Q: The target is the cytochrome b5 heme-binding domain of Emericella nidulans nitrate reductase [NADPH]: TRIIDLEEFKKNSSDERPWFVVNGEVYDGTAFLEGHPGGAQSIISAAGTDASEEFLEIHSETAKKMMPDYHIGTLD

The starting antibody Fv, numbered sequentially along each chain, is: VH: EVQLVESGAEVKKPGSSVKVSCKASGDTFRSFVISWVRQAPGQGLEWMGGINVLLDTTNYAQKFQGRVTITADESTSTAYMELSSLRSEDTAVYYCARIVFGPESPFGFGPGMGVWGQGTTVTVSS VL: QSALTQPASVSGSLGQSVTISCTGSSSDIGRGGDVSWYQQHPGKAPNLMIYDTNRASGVSNRFSGSKSGNTASLTISGLQAEDEADYYCSSQLGKKRFVFGGGTKLTVL

Computed backbone of the complex, before any changes:
């Protein structure tokens, strides 16, 4: 598993390349943006944030099953 | 059950500065995005700026650029907003608020200012 | 200073419905921004009611949000006396910046 420091994470926090953190793990939401226009704004808004609390409040098994496809590393 | 508690009311003279604090309960402050919003007497809400605590990055409304500084101290779980060169029209209640996203989506719903401090009254008079 | 336009006031009778509009540019509301709605009673901090089209936790299903074109709407059905308050819309602009509408005073008759 790749280790991502904060400097690299910050560089990838744009509307066009929205990385975000859940439970210490970094996810790349870029591919989701084109396929889900109704949900894209939430991904863009989460760029550069730790969204762990929001994800822990979400109990959807669909959401949890999708996350591995976007996983890119662990935040240092 | 996160709470935001702001510092007490302040009376200031024109030309001075004020620094309002916003202390978060719990131990998740590092993950917060904090906004500052003010409201002059009888007027509407006005967004001033915010800070992403994890990245230590700030964004300011154009109106306040150059006069406002927003910072965060992770060791005390406290955000700060400092407004300089105060004028009488800066008399307002100053709120801090945490950005939240809604439940039930893998990508969240939001954003919205879901947790608010109680407000800090700043009065600027000679 | 407000890029979001709300009516200054609206009124409705107990038990009826009212809709508060919030109009902006396509970048502020249309394809570019999620709209949130806040209720504020006198002397109190604002309270988040709606973010995007979803109710915040604990908010009555009498409150609903919608968006069509460059206009977002807050609809309050079954008006009750405690709904009398000021209501603000807000939109997130790119790069985590926000703007508020001018506010709407709701009077319950």
């Amino acid at each position: 598993t790749r280790i991502i420091d904060l400097e690299e994470f910050k560089k990838n926090s744009s509307d066009e390349r929205p990385w975000f953190v859940v439970n210490g793990e970094v996810y790349d939401g870029t591919a989701f943006l084109e396929g889900h226009p109704g949900g894209a704004q939430s991904i863009i808004s989460a760029a550069g944030t730790d969204a762990s609390e929001e994800f822990l409040e979400i109990h959807s098994e669909t959401a949890k099953k999708m996350m591995p496809d976007y996983h890119i590393g662990t935040l240092d | 059950e996160v709470q935001l508690v702001e510092s007490g009311a302040e009376v200031k003279k024109p030309g001075s500065s004020v620094k309002v604090s916003c202390k978060a309960s719990g131990d998740t402050f590092r993950s917060f995005v904090i906004s500052w919003v003010r409201q002059a007497p009888g007027q509407g809400l006005e967004w001033m700026g915010g800070i992403n605590v994890l990245l230590d990055t700030t964004n300011y409304a154009q109106k306040f650029q150059g006069r406002v500084t927003i910072t965060a101290d992770e060791s005390t779980s406290t955000a700060y907003m400092e407004l300089s060169s105060l004028r009488s029209e800066d008399t307002a209640v100053y709120y801090c608020a945490r950005i939240v996203f809604g439940p039930e989506s893998p990508f969240g719903f939001g954003p919205g200012m879901g947790v608010w401090g109680q407000g800090t009254t700043v009065t600027v008079s000679s | 200073q407000s890029a979001l336009t709300q009516p200054a006031s609206v009124s409705g009778s107990l038990g009826q419905s009212v809709t508060i509009s919030c109009t902006g540019s396509s970048s502020d509301i249309g394809r570019g921004g999620d709209v949130s709605w806040y209720q504020q009673h006198p002397g109190k901090a604002p309270n988040l009611m709606i973010y995007d089209t979803n109710r915040a936790s604990g908010v009555s299903n009498r409150f609903s949000g919608s968006k069509s074109g460059n206009t977002a709407s807050l609809t309050i059905s079954g008006l009750q006396a405690e709904d009398e308050a000021d209501y603000y819309c807000s939109s997130q602009l790119g790069k985590k910046r926000f703007v508020f509408g001018g506010g709407t005073k709701l009077t319950v008759l």

A: Every structure and binding change here is a computer prediction, not a measurement.

Q: What does VH R30I + VH R98I + VL G94H do?

A: Predicted binding is reduced. The swaps remove two positive charges, but neither this variant nor the start has a reliable placement on the target, so contacts cannot explain the result.

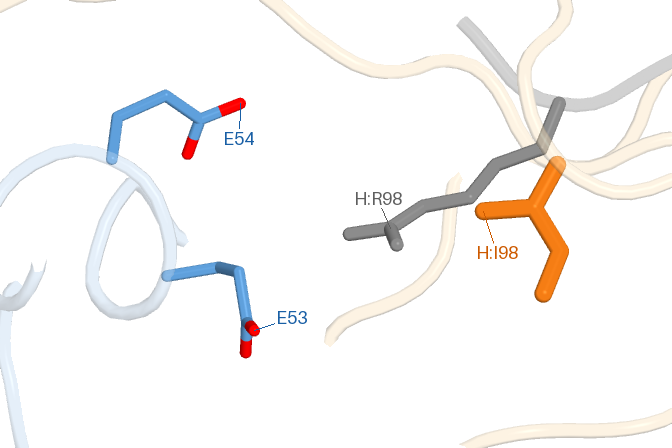
VH R98I near target Glu53 and Glu54, with the old side chain gray, the new one orange and target residues blue. The close-ups each come from a single predicted structure, whose polar contacts are dashed; a bond that most other predictions lack is treated as absent in the text.

Q: And VL G32Y on the starting design?

A: Predicted binding is essentially unchanged. With or without this aromatic ring in CDR-L1, the binding mode is uncertain. The start remains the current lead.

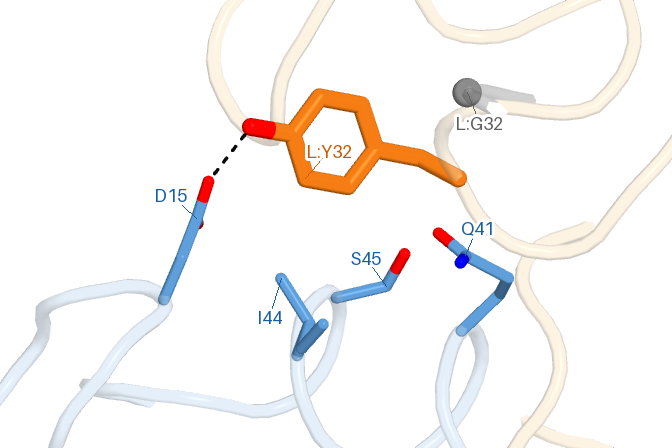
VL G32Y near target Asp15, Gln41, Ile44 and Ser45, with the old binder overlaid on the new pose.

Q: How does VL Q92F fare?

A: It outperforms the start in silico and becomes the current lead. The complex now has a defined arrangement, with VL Phe92 of CDR-L3 resting against target Gln41, Ile44 and Ser45. A nonpolar ring probably covers this helix's isoleucine better than polar glutamine does.

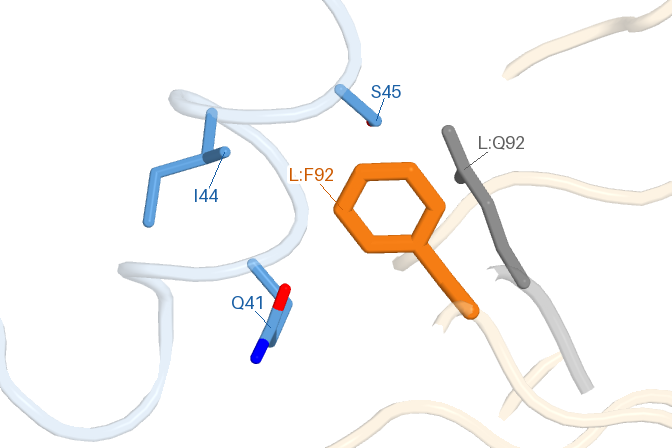
VL Q92F beside target Gln41, Ile44 and Ser45.

Q: With that carried forward, what about VH F109G?

A: Predicted affinity decreases slightly. This CDR-H3 position hydrogen-bonds to target Ser42 through its backbone, which glycine can also do. VH Pro106 loses its own bond to that serine, however, and despite new contacts elsewhere, a more flexible loop may carry a small cost.

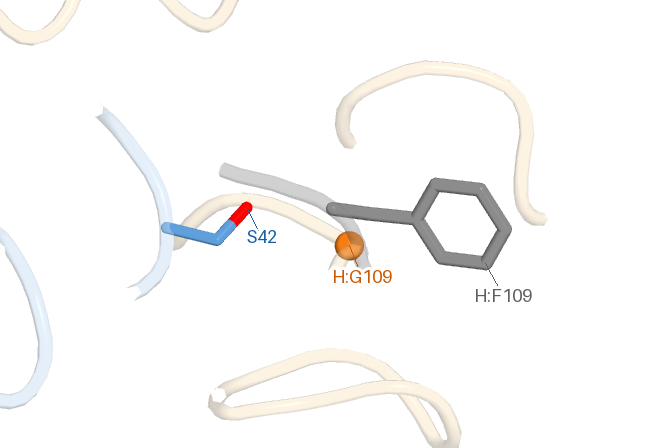
VH F109G beside target Ser42.

Q: What comes of VH E104W + VH F109N + VH P111T?

A: The calculation disfavors it. In the current lead, these CDR-H3 residues meet target Ser60, Ser42 and Ser45, respectively. After the swaps the antibody cannot be placed reliably, and no single change can be blamed.

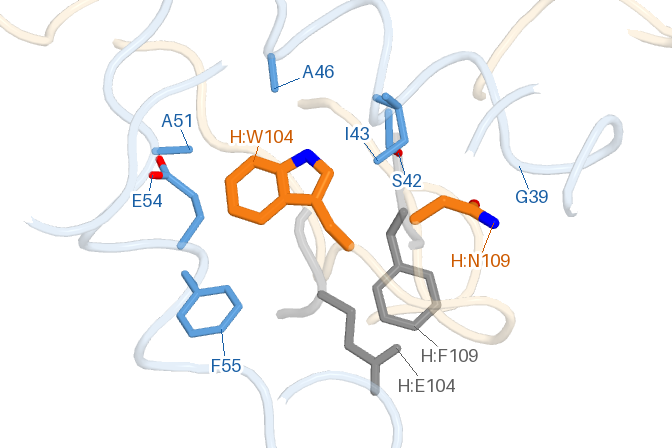
VH E104W + VH F109N near target Ser42, Ile43 and Glu54, with the old binder overlaid on the new pose.

Q: How about VH S31H, in CDR-H1?

A: It is expected to hurt. Histidine keeps serine's contact with target Asp50 and adds a hydrogen bond to it. Yet VH Leu54 leaves target Phe9, and VH Phe109 loses its bond to target Ser42. Accommodating the larger side chain may cost more than the new contacts return.

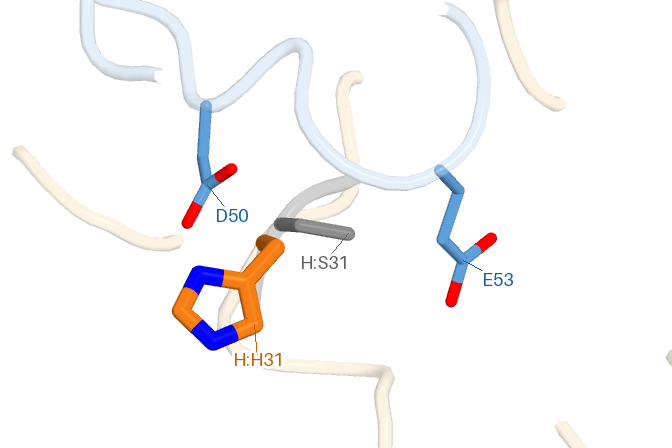
VH S31H beside target Asp50 and Glu53.

Q: What does the step VH N52Y + VH F107D + VL K95H give?

A: Predicted binding is greatly reduced, and the pose becomes uncertain. Beforehand, VH Asn52 hydrogen-bonds to the backbone of target Gly48, VH Phe107 lies against target Phe32, Ala63 and Met67, and the VL Lys95 backbone bonds to target Asp15. Aspartate plausibly suits that nonpolar patch poorly, though its effect is not isolated.

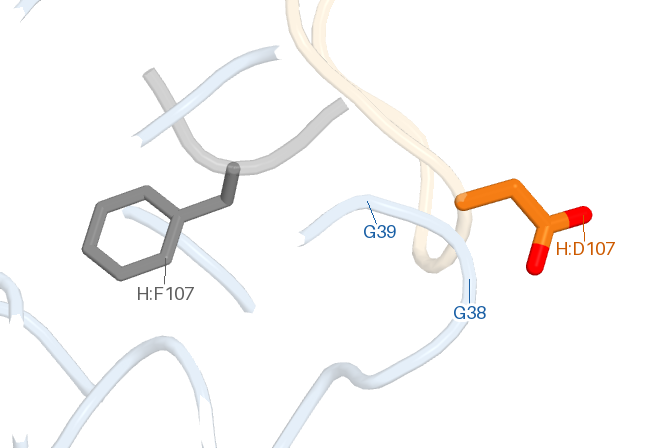
VH F107D near target Gly38 and Gly39, with the old binder overlaid on the new pose.

Q: And VL D34A + VL K96M?

A: The pair underperforms badly in silico, leaving no dependable pose. In the current lead, VL Asp34 only grazes target Gln41 and Ser42, whereas VL Lys96 hydrogen-bonds to the backbone of target Ser45 and Ala47. Methionine's side chain cannot donate those bonds, making it the likelier cause.

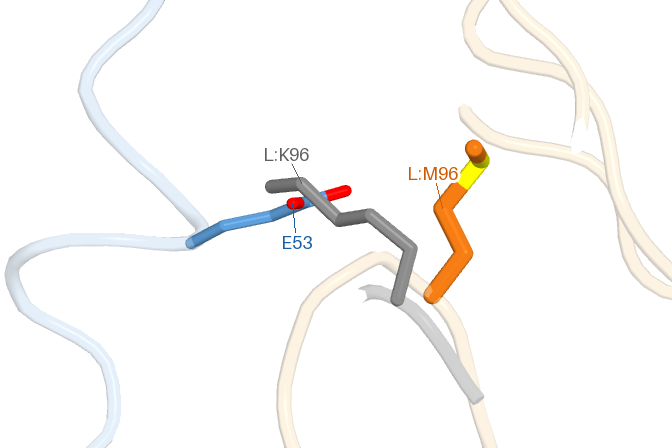
VL K96M with target Glu53, the old binder overlaid on the new pose.

Q: What happens with VH F101L + VH F107G + VH G108R?

A: Predicted affinity decreases a little. VH Leu101 still reaches target Ala46 and Glu54, but not Ser45. The VH Phe107 ring is gone, while VH Gly107 and Arg108 form backbone hydrogen bonds to target His36. These may partly offset the lost packing.

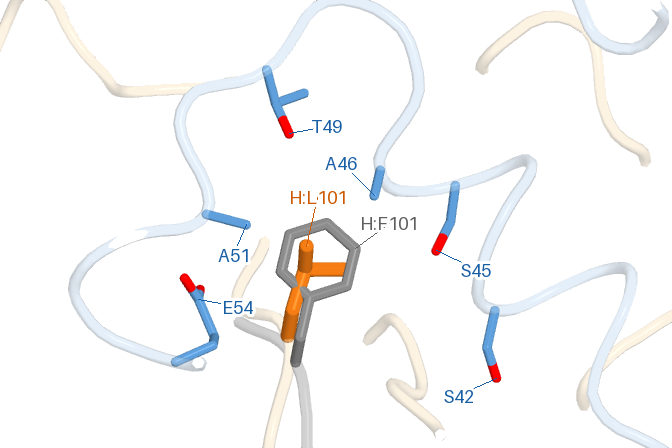
VH F101L among target Ser45, Ala46 and Glu54.

Q: What about VL G94R, in CDR-L3?

A: It is disfavored by the calculation. Where glycine only brushes target Asp15, arginine forms a salt bridge with it, hydrogen-bonds to target Gln41 and touches Ile44. VH Pro106 loses contact with target Ile43, but overall the contacts do not explain the decline.

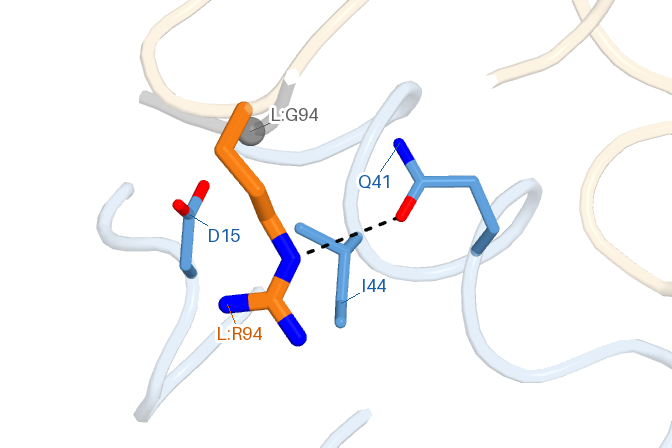
VL G94R beside target Asp15, Gln41 and Ile44.

Q: How does VH G102S + VH P103F + VL D34S compare?

A: Predicted affinity increases greatly, and this becomes the current lead. VH Pro103 offers a backbone hydrogen bond to target Ile58; phenylalanine instead nestles among target Phe20, Ile43, Ala46, Ala51, Glu54 and Ile58, taking over the first two from VH Pro106. VH Ser102 now skims target Ser42, and VL Ser34 sits more closely against target Gln41. Filling that largely hydrophobic pocket probably matters most, though the swaps come together.

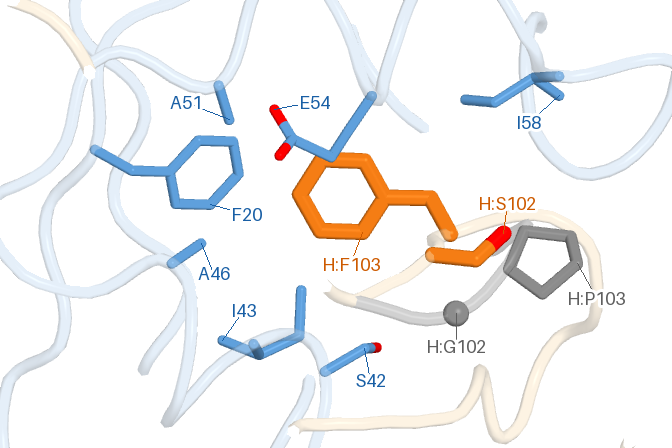
VH P103F + VH G102S near target Phe20, Ser42, Ala46 and Ile58, with the old binder overlaid on the new pose.

Q: From there, what does VH F103L + VH G108R + VL K95I do?

A: Predicted binding is sharply reduced, and the pose shifts. VH Leu103 contacts target Glu54, Phe55 and Ile58 but misses Phe20, Ile43 and both alanines, suggesting that it underfills the pocket. VH Arg108 hardly engages, and VL Ile95 trades a backbone bond to target Asp15 for contact with Ser14 and Ala47. Any of these could contribute.

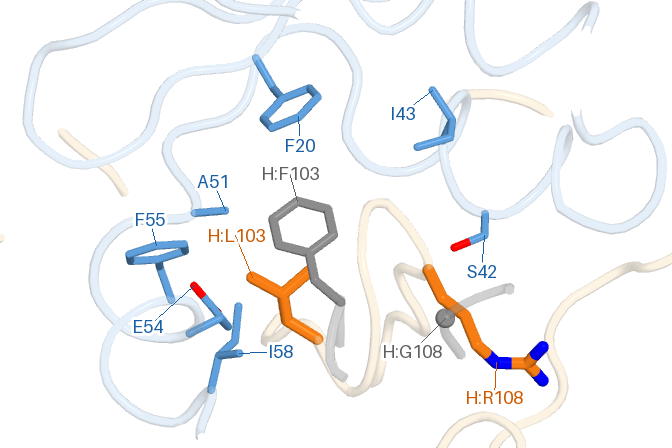
VH F103L + VH G108R near target Phe20, Ser42, Phe55 and Ile58.

Q: And VH R98N + VH F107N + VH P111T?

A: This step is expected to hurt considerably. VH Arg98 forms salt bridges with target Glu53 and Glu54, which the shorter, neutral asparagine loses. VH Asn107 gains a hydrogen bond to the target Glu57 backbone, and VH Thr111 to target Ser45, but these seem unable to compensate.

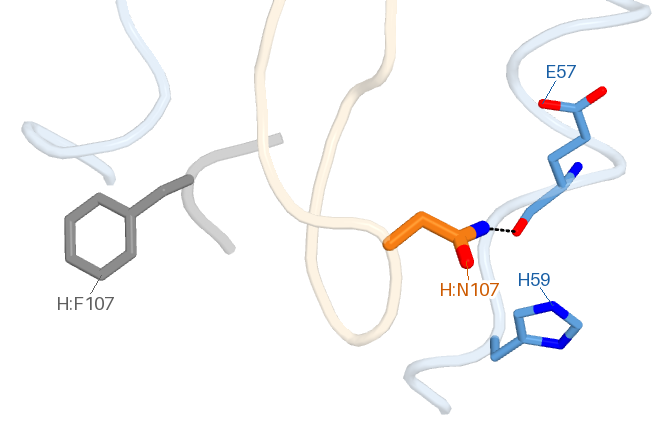
VH F107N beside target Glu57 and His59.

Q: What is the result of VH S105P + VL G32Y?

A: Predicted binding is improved, so both swaps are kept. VH Ser105 has no lasting contact, whereas proline leans on target Ser60 and may stiffen CDR-H3. VL Tyr32 retains glycine's backbone bond to target Gln41, and VH Leu55 picks up target Leu6. The tyrosine's earlier neutral result points toward proline, but it comes from a different background.

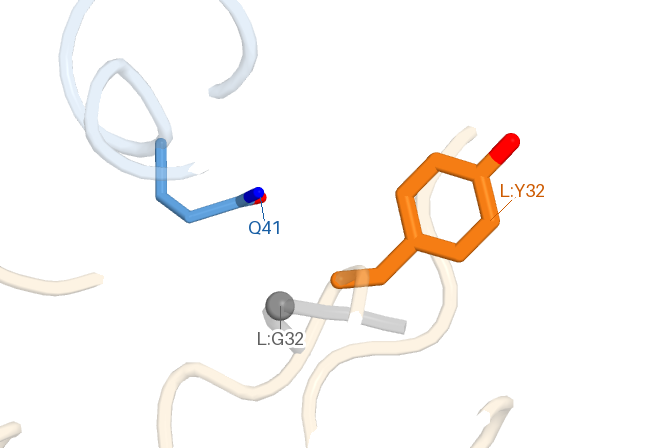
VL G32Y beside target Gln41.

Q: Which design ranks highest overall?

A: The one carrying VH G102S + VH P103F + VH S105P + VL G32Y + VL D34S + VL Q92F, which far outperforms the start in silico: VH: EVQLVESGAEVKKPGSSVKVSCKASGDTFRSFVISWVRQAPGQGLEWMGGINVLLDTTNYAQKFQGRVTITADESTSTAYMELSSLRSEDTAVYYCARIVFSFEPPFGFGPGMGVWGQGTTVTVSS VL: QSALTQPASVSGSLGQSVTISCTGSSSDIGRYGSVSWYQQHPGKAPNLMIYDTNRASGVSNRFSGSKSGNTASLTISGLQAEDEADYYCSSFLGKKRFVFGGGTKLTVL

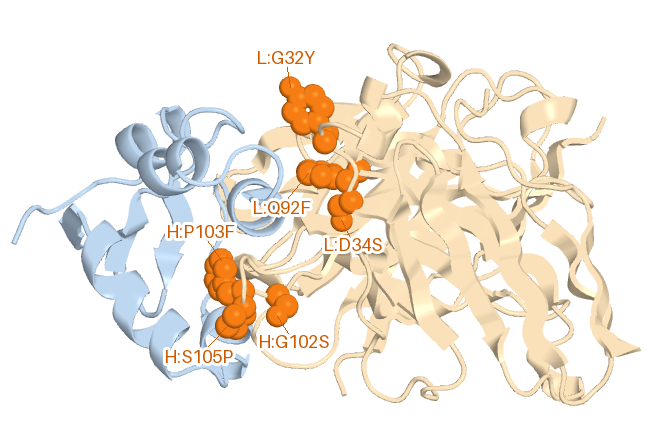
The final complex, with the target pale blue, the binder pale orange and side chains that differ from the start as orange spheres.

Q: What does this target want from a binder?

A: The predictions favor aromatic rings at VH 103, in the pocket around target Phe20, Phe55 and Ile58, and at VL 92, against target Ile44. Only the latter's benefit is isolated by a single swap. They also appear to favor VH Arg98 opposite target Glu53 and Glu54, and hydrogen-bond donors at VH Asn52 and VL Lys96 facing the target backbone. VH Leu54, Leu55, Phe101, Pro105 and Phe107 supply the surrounding nonpolar packing.

The calculation disfavors combinations that shrink VH Phe103, make VH Phe107 polar, or neutralize VH Arg98 or VL Lys96. It also prefers small residues at VH 31 and VL 94, even when larger ones add hydrogen bonds or a salt bridge.